The binder covered a mostly helical surface of a MarR family transcriptional regulator from Actinomycetes, where exposed aromatic and aliphatic side chains lay among many charged ones. The target sequence may represent a single domain of the protein.

Target sequence: MMQRPIGFWLKLVDRLIDEGFDSLLREQRLTRRHWQVLNELSKQAAAVADLDRRLAPFLDAGEPTTRPVLDDLASRRWLEWTTGDHAVLTPQGVDAHAGLHQAVAAHRERVAAGIDGEEYAATLDVLRRMAENLGWVDHPRRTD

Starting binder, a minibinder of 64 residues: SEEEERERESQRLIRRLVEARRAFKEAPDEDEEEAFAAYDEAERELKERHPEGFAFYLEVEADR

The two are predicted to dock like this:
């Protein structure tokens, strides 16, 4: 096989991971917006306006706000409303989010099927080093 | 304020990048090259003008 450059593989793998992830969510009648909202709420209770502001750039043209997603999650009893127009995950929502993380981890395992851990780790290290060669600077976490 | 204006511009450029990436993903073969160029340009502009906005974009898009 003649070479296919790394850019081909990067774009193909990214697209296929995306498609598999969206399919995983769709099986549970969830969207990427549900996933993003659940991730935000898993960190802390949040005002609806703050969720809308943070996620606004990711909303599709037919999605003016996160409200339909929040209403759906509330109907599932995964979140509840508190005072001040805040949403917080219920214990059921916390469990459902953890289950989604397990499903995402299983998807990552399928992506890596037949690739041993050392080989996968080396691949990640090579990609990181390429990014550094191209001028990327990692932003270390603040510890204060 | 200037800070609010910078935040609005960052959000606009993030939205542009999100939309360009989706268009590239969905582009038919005959449009693929043009869609890629638009996606690449949107990414470059966000990185150059709002590196913190690009970091946020990656955080949201890479969590999968």
């Amino acid at each position: 096989m003649m070479q296919r450059p790394i850019g081909f593989w990067l774009k193909l793998v990214d697209r296929l991971i995306d498609e598999g992830f969206d399919s995983l969510l769709r099986e549970q009648r969830l969207t990427r917006r549900h996933w993003q909202v659940l991730n935000e709420l898993s960190k802390q209770a949040a005002a609806v306006a703050d969720l809308d502001r943070r996620l606004a750039p990711f909303l599709d043209a037919g999605e003016p706000t996160t409200r339909p997603v929040l209403d759906d999650l509330a109907s599932r009893r995964w979140l509840e409303w508190t005072t001040g127009d805040h949403a917080v995950l219920t214990p059921q929502g916390v469990d459902a989010h953890a289950g989604l993380h397990q499903a995402v981890a299983a998807h990552r395992e399928r992506v890596a099927a037949g690739i041993d851990g050392e080989e996968y780790a080396a691949t990640l290290d090579v990609l990181r080093r390429m990014a550094e060669n191209l001028g990327w600077v990692d932003h270390p976490r603040r510890t204060d | 304020s200037e800070e609010e204006e910078r935040e609005r511009e960052s959000q606009r450029l993030i939205r542009r990048l999100v939309e360009a990436r989706r268009a590239f993903k969905e582009a038919p073969d005959e449009d693929e090259e043009e869609a890629f160029a638009a996606y690449d340009e949107a990414e470059r502009e966000l990185k150059e003008r709002h590196p913190e906005g690009f970091a946020f974009y990656l955080e949201v898009e890479a969590d999968r």

All structures and changes in binding described here were computed, and none was measured. At the start, the binder's first and third helices gathered around target Pro57 and Phe58, while basic side chains on the first helix reached target Asp14, Asp18 and Asp60. Each step made one swap in the incumbent, the best design up to that point, and was judged against it.

Arg22→Leu left predicted binding essentially unchanged. Arg22, on the binder's first helix, had formed a salt bridge with target Asp60, whereas leucine found no lasting partner. The bridge seemed to be worth little, as is common for ion pairs exposed to water, and the starting design remained the incumbent.

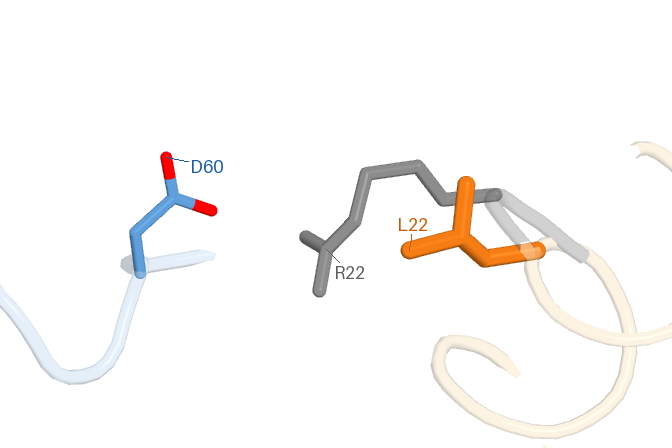
Arg22→Leu is shown beside target Asp60, with the old side chain in gray, the new one in orange and target residues in blue. Here and below, any dashes link polar atoms that lie close in one sampled model; the description keeps to bonds found in a majority of the models.

Arg22→Gln also ranked about level with the incumbent. Glutamine was polar but uncharged, and it too gave up the Asp60 bridge without replacing it. With two unlike substitutes tolerated, the position appeared to matter little, and Arg22 stayed.

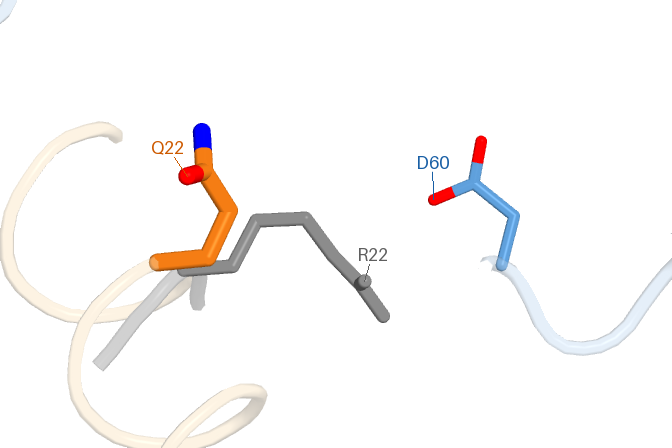
Arg22→Gln is shown with target Asp60.

Gln11→Leu ranked higher and was carried forward. On the first helix, glutamine had hydrogen-bonded to the backbone of target Arg53 and rested against Pro57; leucine lay against both residues. Hydrogen bonds from binder Arg15 to target Ala56 and from binder Asp63 to target Asn39 were also lost. The gain suggested that covering the proline ring and the arginine's carbon stem with a nonpolar group outweighed those bonds.

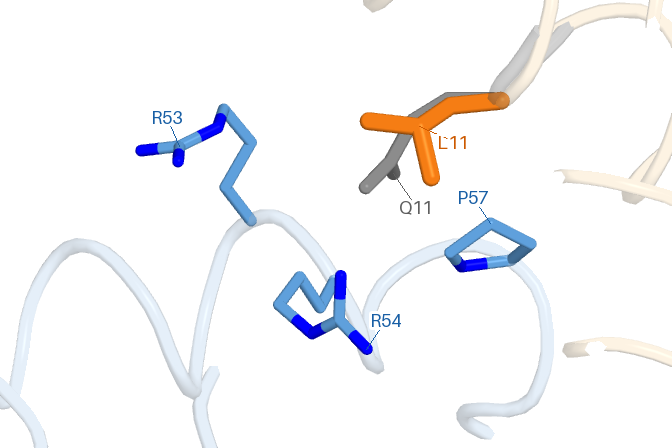
Gln11→Leu is shown with target Arg53, Arg54 and Pro57, the old binder laid onto the new pose.

With Lys25→Gly, predicted binding was weaker. The lysine, further along the first helix, had paired with target Asp18, while glycine only grazed target Arg15 and Glu19. Either the missing salt bridge or glycine's tendency to loosen a helix could have been responsible. Lys25 was retained.

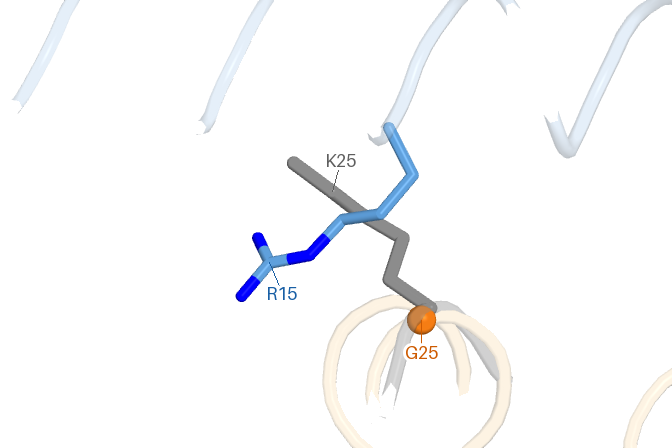
Lys25→Gly is shown near target Arg15, with the old binder superposed on the new pose.

Phe56→Ile was disfavored by the calculation. From the third helix, the phenylalanine ring had pressed against target Arg54 and Phe58, but isoleucine kept no consistent contact. The binder shifted, and among other changes its Glu59 lost a salt bridge to target Lys43. A shorter, branched side chain probably could not fill the ring's place, and the swap was dropped.

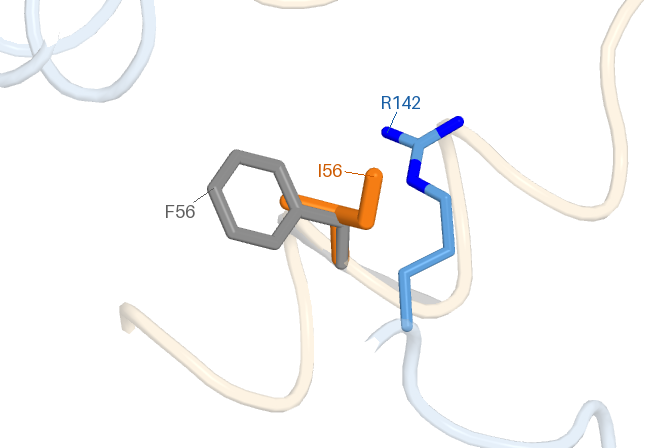
Phe56→Ile is shown with target Arg142, the old binder overlaid on the new pose.

Phe56→Leu likewise ranked lower. Leucine made only glancing contact with Arg54 and Phe58, where the ring had been well seated. Taken with isoleucine, this implied that nonpolar character alone was insufficient and that the site needed the reach or flat face of phenylalanine, which stayed.

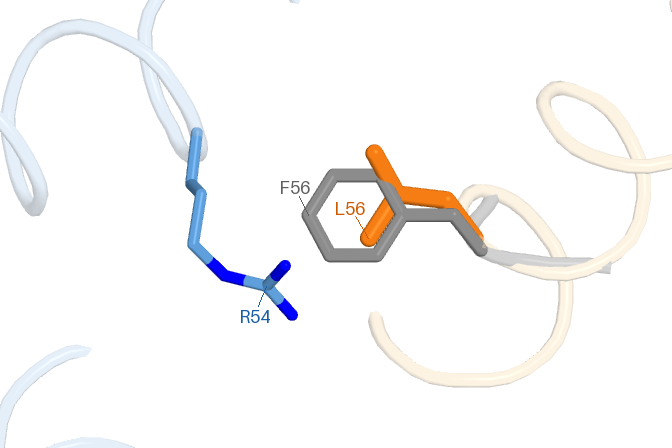
Phe56→Leu is shown next to target Arg54, with the old binder laid over the new pose.

Val60→Met improved predicted binding and became the incumbent. Valine, on the third helix, had touched target Gln36 and Phe58. Methionine kept both, reached Leu55 and hydrogen-bonded to Gln36 through its own backbone. The pose moved, restoring the bond from binder Arg15 to target Ala56 while separating binder Arg21 from target Asp14 and binder Tyr57 from target Phe58, among other changes. The longer, flexible side chain plausibly fitted this partly nonpolar hollow more closely.

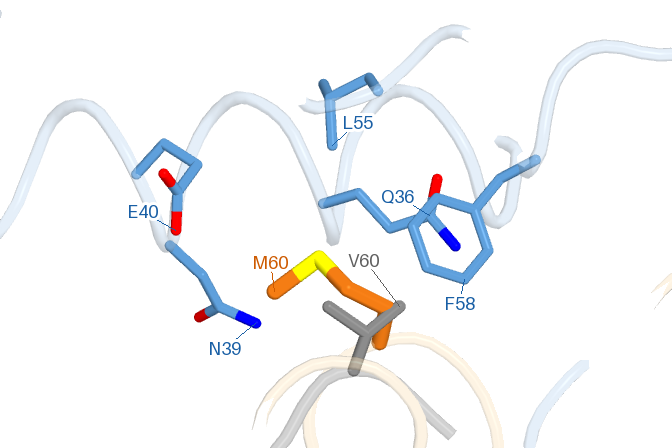
Val60→Met is shown among target Gln36, Asn39, Glu40, Leu55 and Phe58.

Asp63→Leu ranked better and was kept as well. By then the aspartate, in the binder's C-terminal loop, had no stable partner on the target, and leucine merely brushed target Arg108. So little contact did not explain the gain, although removing an unpaired charge near the interface may have helped.

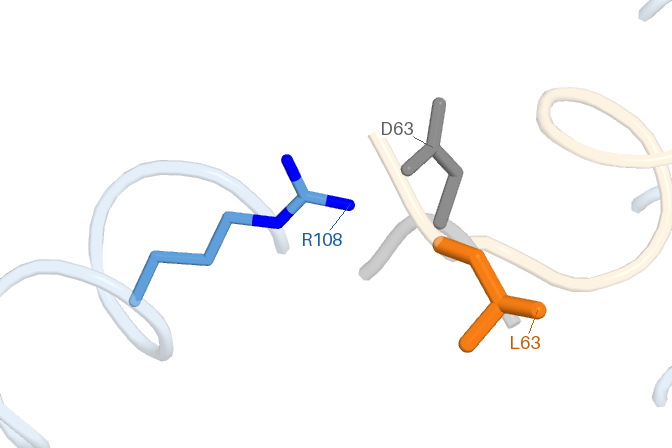
Asp63→Leu is shown with target Arg108.

The calculation also favored Glu33→Ala, which joined the incumbent. Neither residue at this position on the second helix made sustained contact with the target. Alanine's preference for helices or the removal of a negative charge might have contributed, but the interface offered no explanation.

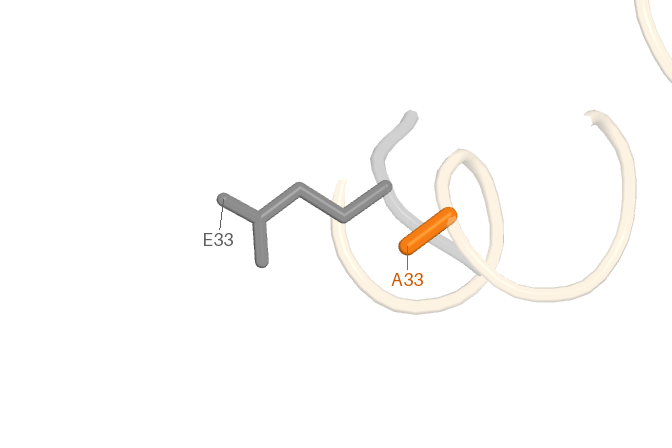
Glu33→Ala is shown on the binder, with no target residue near enough to be drawn.

Met60→Val, a return to the original residue, ranked far lower. Valine still lay against target Gln36, Leu55 and Phe58, but the backbone hydrogen bond to Gln36 disappeared, as did one from the backbone of binder Glu59 to target Trp35. New contacts from binder Tyr57 and Arg64 did not compensate. Methionine, which was retained, therefore seemed to matter for how it seated the end of the helix, beyond which residues it touched.

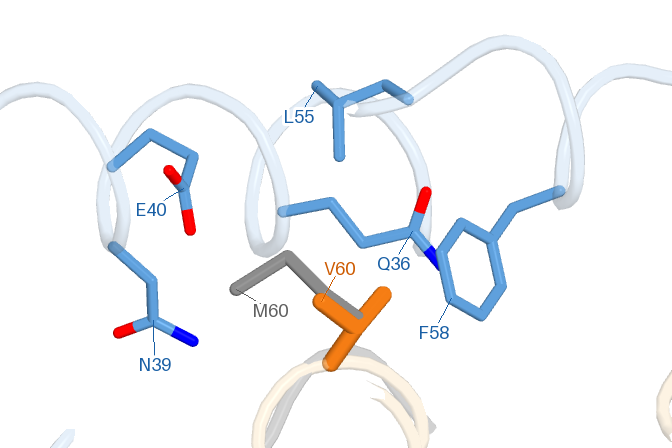
Met60→Val is shown with target Gln36, Asn39, Glu40, Leu55 and Phe58.

Arg15→Met reduced predicted binding. From the first helix, arginine had hydrogen-bonded to the backbone of target Ala56 and Leu59 while lying against Pro57. Methionine preserved only the proline contact. Its side chain could not donate hydrogen bonds to backbone carbonyls, the likely reason for the drop, so Arg15 stayed.

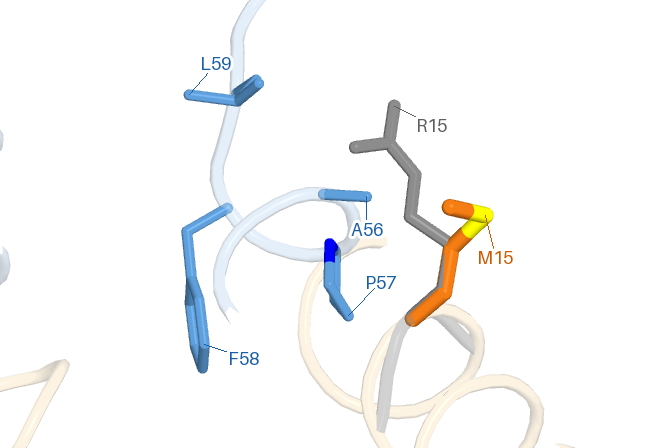
Arg15→Met is shown beside target Ala56, Pro57, Phe58 and Leu59.

Glu61→Arg ranked worse and was set aside. Both residues, at the end of the third helix, bonded through their backbone to target Arg32. Arginine gained a salt bridge with target Asp18 but gave up the glutamate's contact with Phe58. Meanwhile binder Lys25 lost its bridge to target Asp14 and Met60 left target Leu55, although binder Tyr57 regained Phe58. The new ion pair apparently cost more in neighboring contacts than it returned.

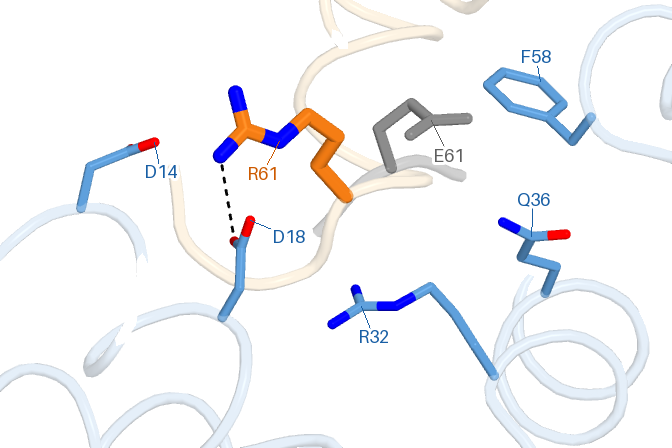
Glu61→Arg is shown with target Asp14, Asp18, Arg32, Gln36 and Phe58.

Glu45→Asp made no appreciable difference to predicted binding. This second-helix position held no regular target contact with either acid. Neighboring binder Arg44 picked up a salt bridge with target Asp138, but without evident benefit, and the incumbent stood.

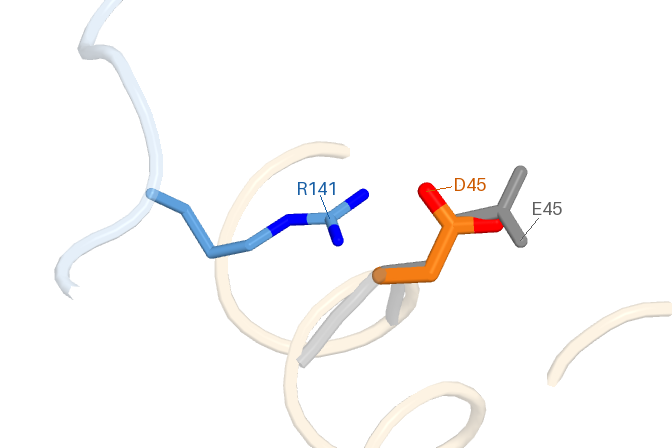
Glu45→Asp is shown near target Arg141.

For Ala62→Tyr, predicted binding was much weaker. The alanine, in the C-terminal loop, had nestled against target Phe21 and Trp35, whereas tyrosine made no persistent contact. Binder Leu63 took up a place against Phe21, and the backbone bond from binder Glu59 to Trp35 was lost. The space probably accommodated a methyl group but not a ring, and Ala62 was kept.

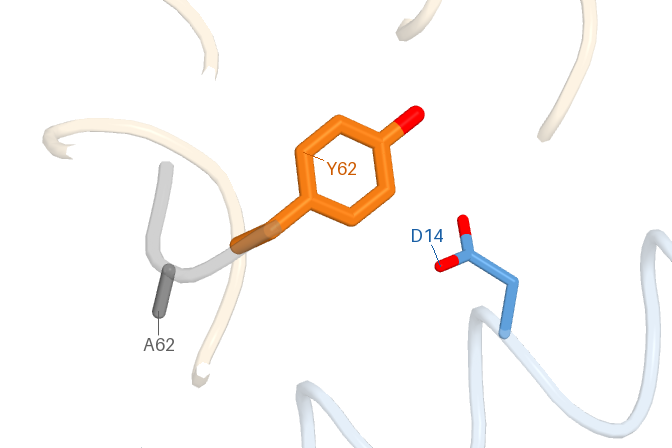
Ala62→Tyr is shown with target Asp14, the old binder superposed on the new pose.

Met60→Arg was strongly disfavored. Arginine preserved the backbone bond to target Gln36 and the contacts with Gln36 and Phe58, and it added a salt bridge to Glu40. However, it lost Leu55 and brought its charge close to target Arg54, while binder Glu59 again lost its bond to Trp35. Since valine had lacked the length and arginine had introduced a charge, the site appeared to suit a side chain both long and nonpolar. Met60 remained.

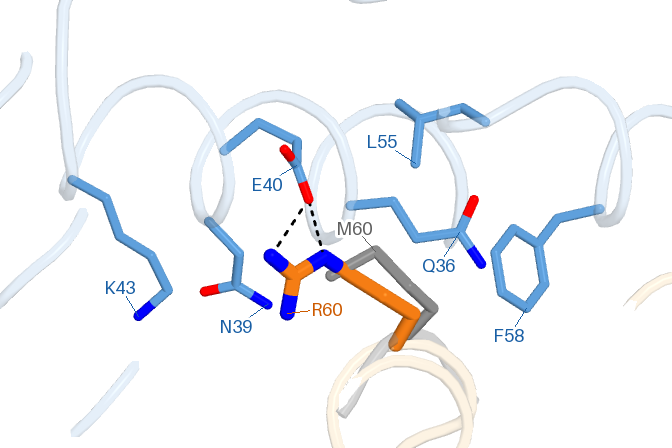
Met60→Arg is shown among target Gln36, Asn39, Glu40, Lys43, Leu55 and Phe58.

Glu7→Ser ranked below the incumbent and was not adopted. Near the start of the first helix, glutamate had formed salt bridges with target Arg53 and Arg54. Serine, short and neutral, engaged neither, and a new contact between binder Met60 and target Asn39 did not offset the loss. An acid seemed well matched to these adjacent positive charges.

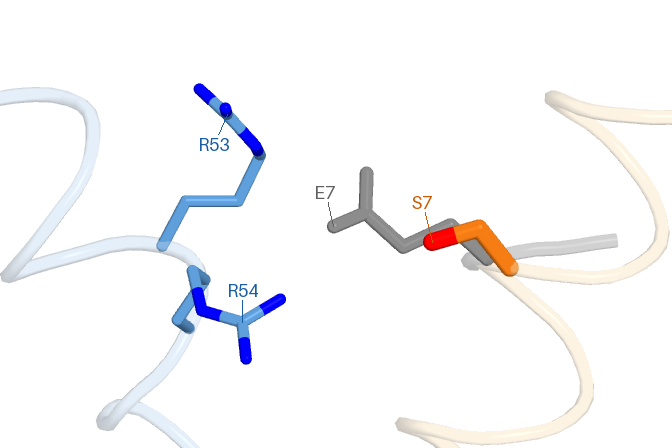
Glu7→Ser is shown with target Arg53 and Arg54.

The best design overall carried Gln11→Leu + Glu33→Ala + Val60→Met + Asp63→Leu. It ranked far higher than the start, and its interface was predicted with confidence.

Final binder: SEEEERERESLRLIRRLVEARRAFKEAPDEDEAEAFAAYDEAERELKERHPEGFAFYLEMEALR

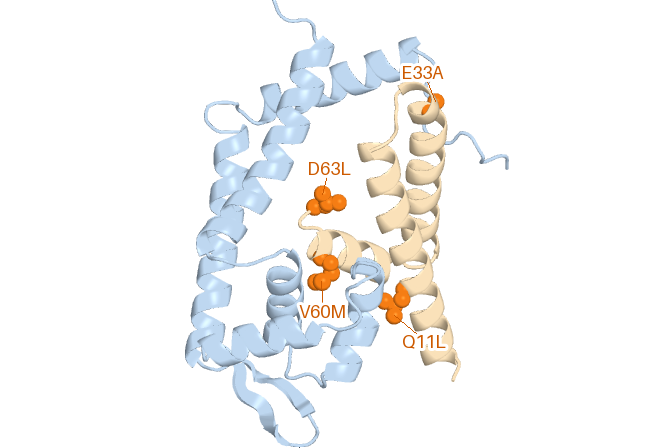
The whole final complex is shown with the target in pale blue, the binder in pale orange and the side chains that differ from the start as orange spheres.

The predictions favored a nonpolar core around target Pro57 and Phe58: leucine at binder position 11, an aromatic ring at 56 and methionine at 60, alongside the untested Ile14 and Val18. Around that core they preferred an acid at 7 facing target Arg53 and Arg54, arginine at 15 to bond with the target backbone, and lysine over glycine at 25 near target Asp14 and Asp18. Binder position 62 was better kept small against target Phe21 and Trp35, and Glu61 was preferred to arginine. Leu63 and Ala33 helped for unclear reasons, while positions 22 and 45 tolerated the swaps tried.

The changes most disfavored were a short or positively charged residue at 60 and a bulky one at 62, each of which cost the backbone bond from binder Glu59 to target Trp35. Trading the ring at 56 for an aliphatic side chain also lowered predicted binding, and added salt bridges did not pay when they came at the expense of existing packing.